Q: The target is a bacterial CENP-V/GFA domain-containing protein: MTTFHGSCHCGSVRYEADIDLAAGTVKCNCSICTKLRFWAFIVAPTAFHLLQGQETLRDYRFGAQRDGHAFCSVCGIHVFTTVAAGPFVAVTVASLDDLPVDALMAAPVRYIDGRNDNWHTAPAEVRHL

The starting binder is: NGNISIDELERLALEDFGGKDAPYYRRAAAELRRIEAEDPEEARRIAKKMYVYYEYLAARKNQ

Here is the predicted structure of the unmutated complex.
């Protein structure tokens, strides 16, 4: 497990995360994940440390959904999601600054059919995720 | 079926899964019980999702 650093685009939000690249990433086809182009590493809460920007972050939640989608209020970049009721942080791959591309590409990707509440099944189509 | 129940979350906190994460598991269980009181089907959906993420954490421990 290695510590990586992430940020929004404008630099107002900065964080660290301890990530095991071999555990891989997740993509999902639910409506919010489609709009976010959600692609994340899953970490325990104590593996995630917000370093800067607590006051700049906004937390988007909707309907009966309990997940908190944290984005920078200055530049709009989504940086992590707090999973509902949860001890888990989904760290947005695109917001990581020091993850080597080759290491990222070697990490497995798990596809989840969240649109149909099939959390253990890949969707029929994944090429657009 | 891949679900993690509220009782299981509380049990993980007691068994010190991750040690330092135990307070987070207790908080998660309390929130899920609150949701269950309002909407049992929603609570079951959330539990299924949480189990997927638990599998990622468990896989790291087994490597």
């Amino acid at each position: 497990m290695t510590t990586f650093h992430g940020s929004c685009h404008c630099g107002s939000v900065r964080y660290e995360a301890d990530i095991d690249l071999a555990a891989g990433t997740v993509k999902c086809n639910c409506s919010i994940c489609t709009k976010l182009r959600f692609w994340a590493f899953i970490v325990a809460p104590t593996a995630f440390h917000l370093l800067q920007g607590q006051e700049t972050l906004r937390d988007y939640r909707f309907g009966a959904q309990r997940d908190g989608h944290a984005f920078c209020s200055v530049c709009g970049i989504h940086v992590f999601t707090t999973v509902a009721a949860g001890p888990f942080v989904a760290v947005t791959v695109a917001s990581l600054d020091d993850l080597p591309v080759d290491a990222l590409m070697a990490a497995p990707v798990r596809y989840i059919d969240g649109r149909n509440d099939n959390w253990h099944t890949a969707p029929a189509e994944v090429r657009h995720l | 079926n891949g679900n993690i129940s509220i009782d299981e979350l509380e049990r993980l906190a007691l068994e010190d899964f991750g040690g330092k994460d135990a307070p987070y598991y207790r908080r998660a269980a309390a929130e899920l019980r609150r949701i269950e009181a309002e909407d049992p089907e929603e609570a079951r959906r959330i539990a299924k999702k949480m189990y997927v993420y638990y599998e990622y954490l468990a896989a790291r421990k087994n490597q």

A: All structures and binding effects here are computed estimates, which only experiments could confirm.

Q: The first trial pairs E42P and Y53F in binder helix 3. E42 grazes target A64, while Y53 rests against target I42, V83 and F88. What happens?

A: The pair is predicted to be tolerated, with no gain, so the start remains the parent, the design that further swaps build on. P42 meets A64 and F53 keeps the same partners, suggesting that the ring matters more than its hydroxyl, though neither swap is tested alone.

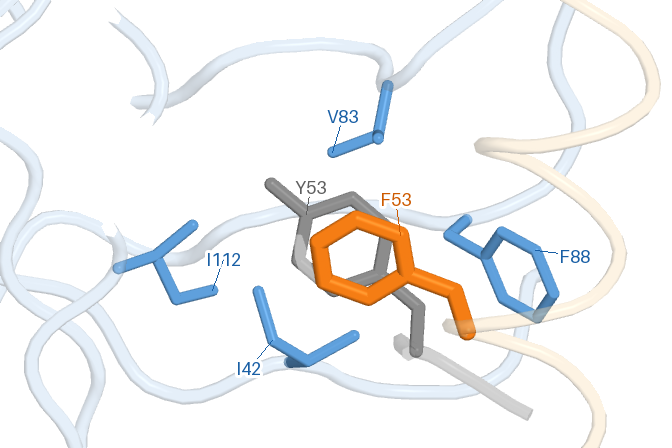
Y53F beside target I42, V83, F88 and I112, with the old side chain gray, the new one orange and target residues blue. These views use one predicted model apiece and draw its polar contacts as dashes; only those that persist from model to model count as bonds in the text.

Q: What about K20L, at a binder loop residue touching target T46?

A: Computed binding goes down. The variant has no reliable modelled placement, so its contacts cannot explain the loss.

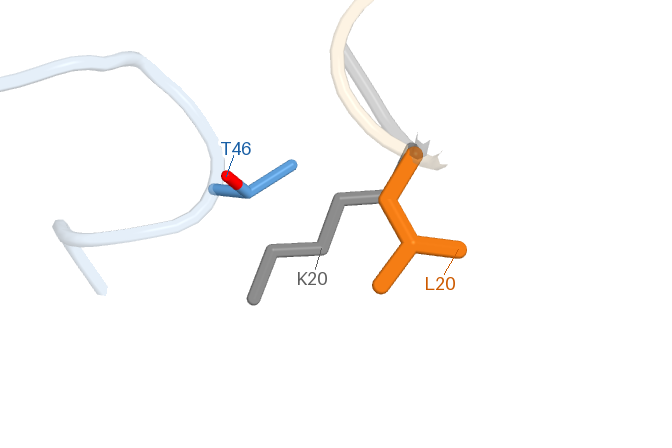
K20L near target T46.

Q: A13 in binder helix 1 has no consistent target contact. How does A13M fare?

A: The modelled interaction gets stronger, and this becomes the parent. Methionine reaches target F88, probably covering a hydrophobic surface that alanine is too short to touch.

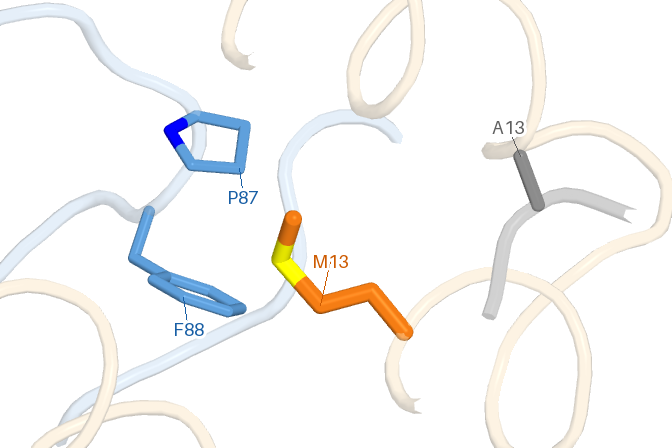
A13M near target P87 and F88, with the old binder overlaid on the new pose.

Q: Y56 in helix 3 contacts target A23, G24, V26 and I42, and hydrogen-bonds to the G24 backbone. What does Y56N do?

A: It gives a poorer predicted binder. The pose changes, and asparagine only brushes target A64. A small polar group probably cannot replace the ring on that largely nonpolar patch.

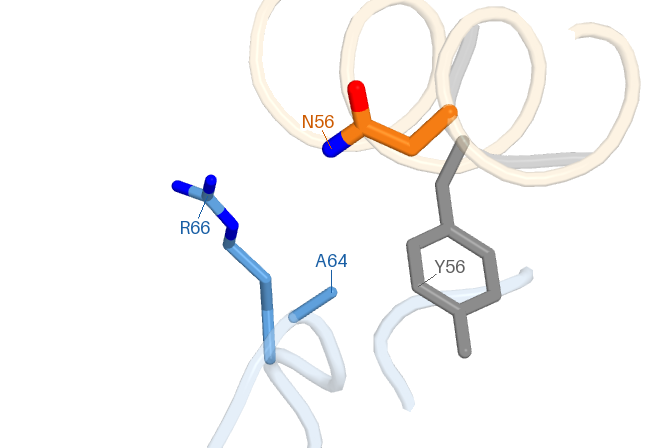
Y56N with target A64 and R66, the old binder overlaid on the new pose.

Q: And D21V in helix 2? The aspartate touches target P45 and T46, hydrogen-bonding to both the backbone and side chain of T46.

A: That is a predicted loss. Valine still touches T46 but cannot form those bonds, which likely hold this part of the binder in place. Binder M13 also loses target F88.

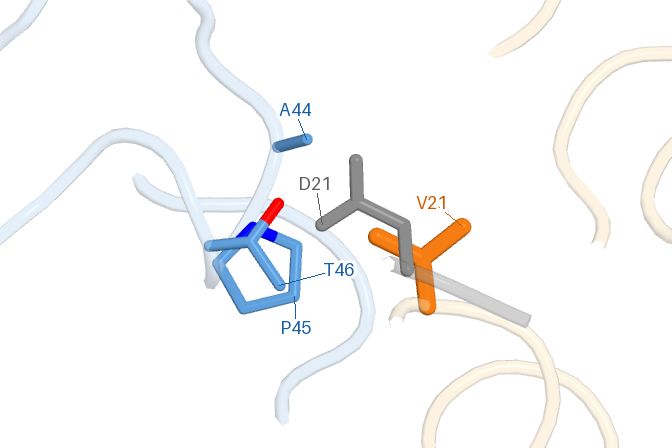
D21V beside target A44, P45 and T46.

Q: In the same helix, Y25 lies against target P45, P87 and F88. What comes of Y25Q?

A: The modelled interaction gets weaker. Glutamine keeps only P87, suggesting that a broad aromatic face suits these nonpolar rings better than an amide does.

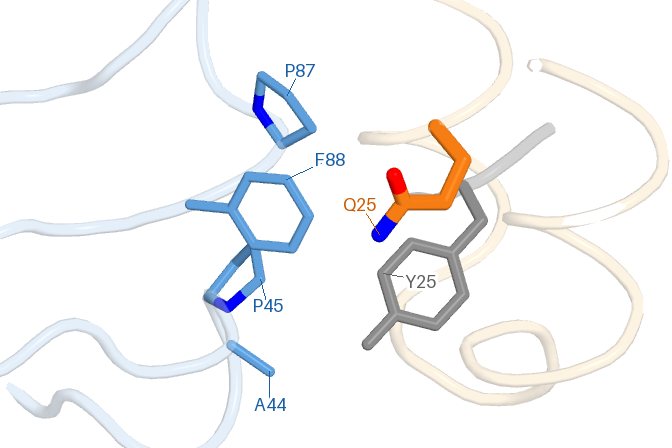
Y25Q among target A44, P45, P87 and F88.

Q: The next trial combines E55H and Y56R in helix 3. E55 forms a salt bridge with target R110 and a hydrogen bond with target H120, while Y56 covers the patch around target V26. What is the result?

A: Together they are predicted to be damaging. The binder sits differently, with H55 lacking a stable contact and R56 meeting target A64. Losing the salt bridge and putting charge on a nonpolar patch could both contribute.

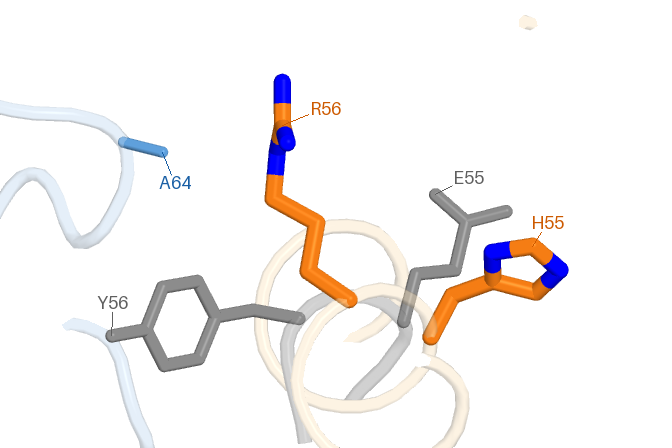
E55H and Y56R with target A64, the old binder overlaid on the new pose.

Q: R60, near the end of helix 3, touches target A23 and forms a salt bridge with target D20. What about R60G?

A: Computed binding goes up, so R60G joins A13M in the parent. Glycine hardly reaches either residue, but binder L32 and M50 pick up target A85, and binder Y56 picks up target R110. Removing arginine may let the binder settle differently, since the local contacts do not explain the gain.

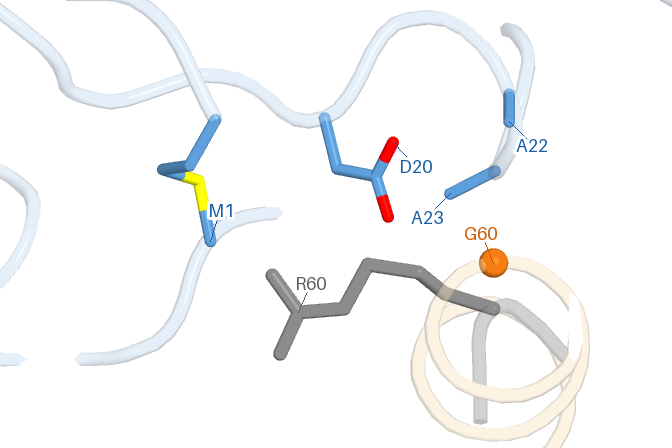
R60G near target M1, D20, A22 and A23.

Q: Binder Y56 now rests on target V26, R110 and I112. How does Y56E turn out?

A: It brings a large predicted loss, and no dependable pose emerges. Despite the nearby positive R110, a carboxylate probably suits the hydrophobic V26 and I112 poorly.

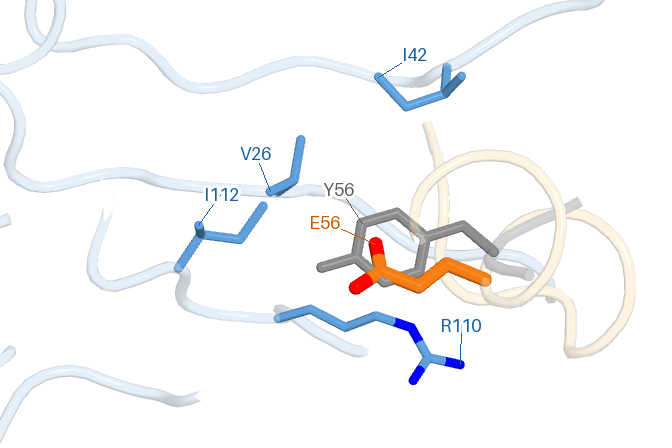
Y56E overlaid on the parent's pose, with target V26, I42, R110 and I112.

Q: Back in helix 1, F17 makes no lasting target contact. What does F17L change?

A: It makes a better predicted binder and is carried forward. Leucine contacts target F88, perhaps because its branched shape fits where the rigid ring does not. Binder Y51 also gains contact with target H120.

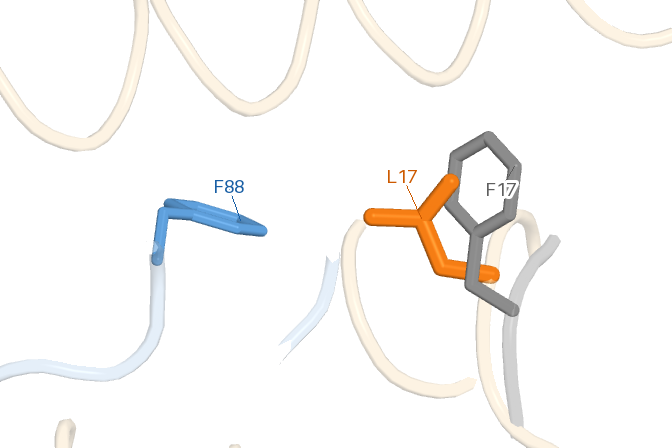
F17L beside target F88.

Q: A28 in helix 2 sits against target P87. What happens with A28L?

A: Predicted binding weakens. Leucine touches target A85, G86 and P87, but binder M13, L32 and I46 each lose a contact with that same loop. The added bulk may push its neighbours away.

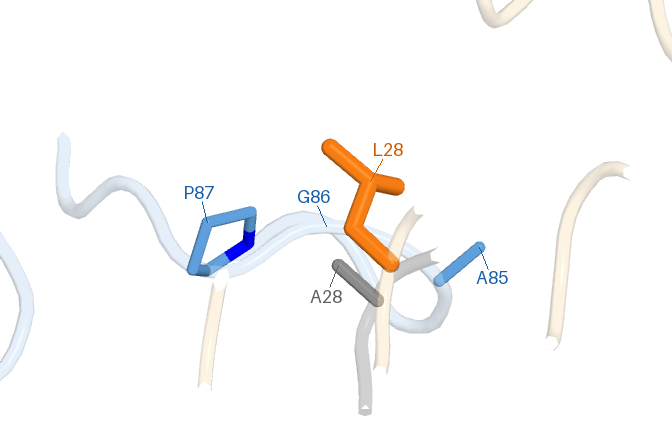
A28L against target A85, G86 and P87.

Q: What about Y56I with G60Y? In this parent, Y56 contacts target A23 through V26 and I42, bonding to the G24 backbone, and G60 just grazes target D20.

A: The pair is predicted to be advantageous and enters the parent. I56 contacts target A23 and R110, while Y60 spreads over target D20, A22 and A23. Isoleucine keeps position 56 hydrophobic, and the new ring may offset its lost contacts, but neither swap can be credited alone.

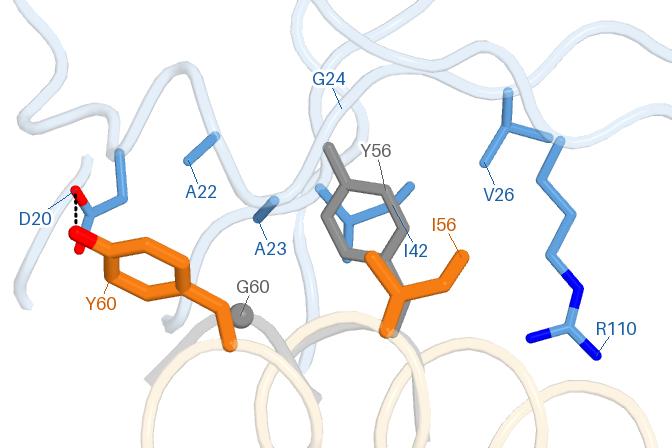
Y56I and G60Y with target D20, A22, A23, V26 and R110.

Q: L57 in helix 3 touches target I42 and F88. How does L57Y compare?

A: Computed binding is about level, so leucine stays. Tyrosine adds target V43 and A44 to those partners, but the wider contact brings no evident benefit.

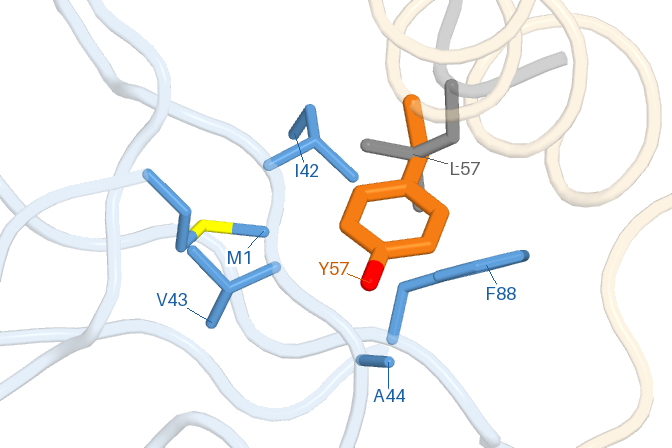
L57Y near target I42, V43, A44 and F88.

Q: And G2Q, in the binder's opening loop, where glycine skims target H120?

A: The modelled interaction is essentially unchanged, and the swap is not kept. Glutamine rests on H120 and hydrogen-bonds to target N118, but ordering a flexible end may cost as much as it returns.

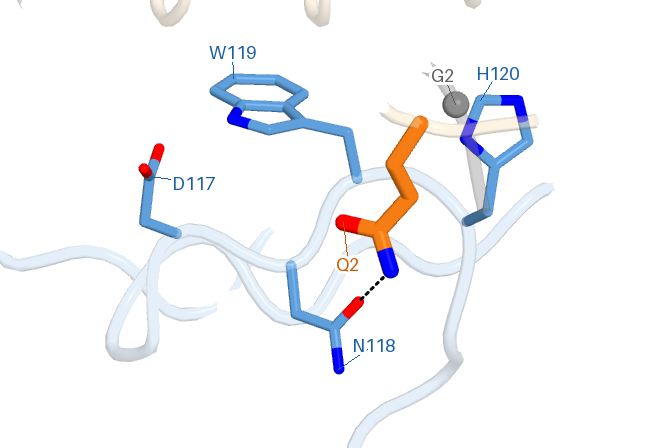
G2Q beside target D117, N118, W119 and H120.

Q: Y54 in helix 3 leans on target F88. What does Y54F do?

A: It is predicted to be tolerated, leaving the parent as it is. Phenylalanine keeps the F88 contact, so the hydroxyl seems dispensable.

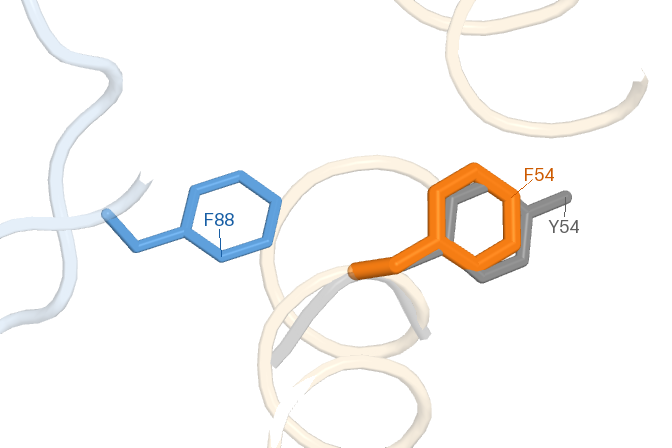
Y54F next to target F88.

Q: I35 in helix 2 lies against target R66. What about I35E?

A: Computed binding goes down. Glutamate finds no steady partner despite arginine's opposite charge, and binder E31 and L32 lose target A85. Isoleucine probably suits the nonpolar stem of R66 better.

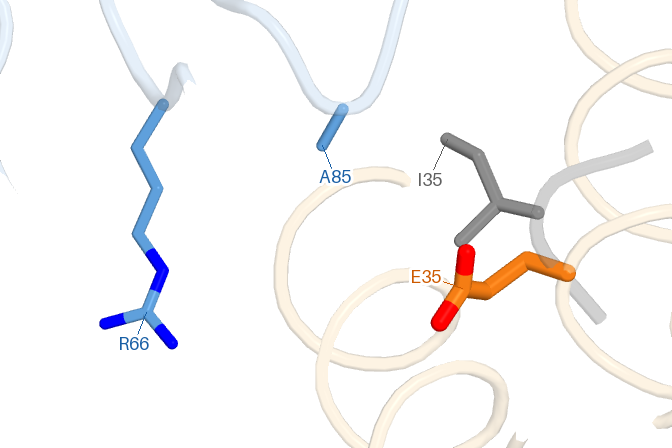
I35E near target R66 and A85.

Q: Which design ranks highest overall?

A: The one carrying A13M, F17L, Y56I and, by way of glycine, R60Y. It is a far better predicted binder than the start, with a confidently modelled interface: NGNISIDELERLMLEDLGGKDAPYYRRAAAELRRIEAEDPEEARRIAKKMYVYYEILAAYKNQ

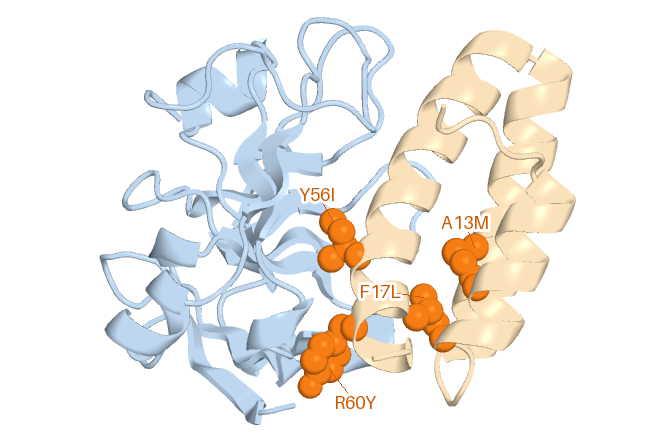
The whole final complex, with the target pale blue, the binder pale orange and side chains that differ from the start as orange spheres.

Q: What does this target want from a binder?

A: The predictions favor hydrophobic cover around target P87, F88 and I42. Binder M13, L17 and L57 supply it, along with aromatic rings at 25, 53 and 54. They also favor a hydrophobic residue at binder position 56, with isoleucine there and tyrosine at 60 the best combination tried around target A23.

Among polar contacts, they favor binder D21 hydrogen-bonding to target T46. Salt bridges from binder K49 to target D67 and binder E55 to target R110 appear in the final model, though no swap isolates their worth.

They disfavor small polar or charged residues at binder position 56, glutamine at 25, glutamate at 35, bulk at 28, and aliphatic replacements for binder K20 or D21. Extra contacts alone, as at binder positions 2 and 57, do not ensure a predicted gain.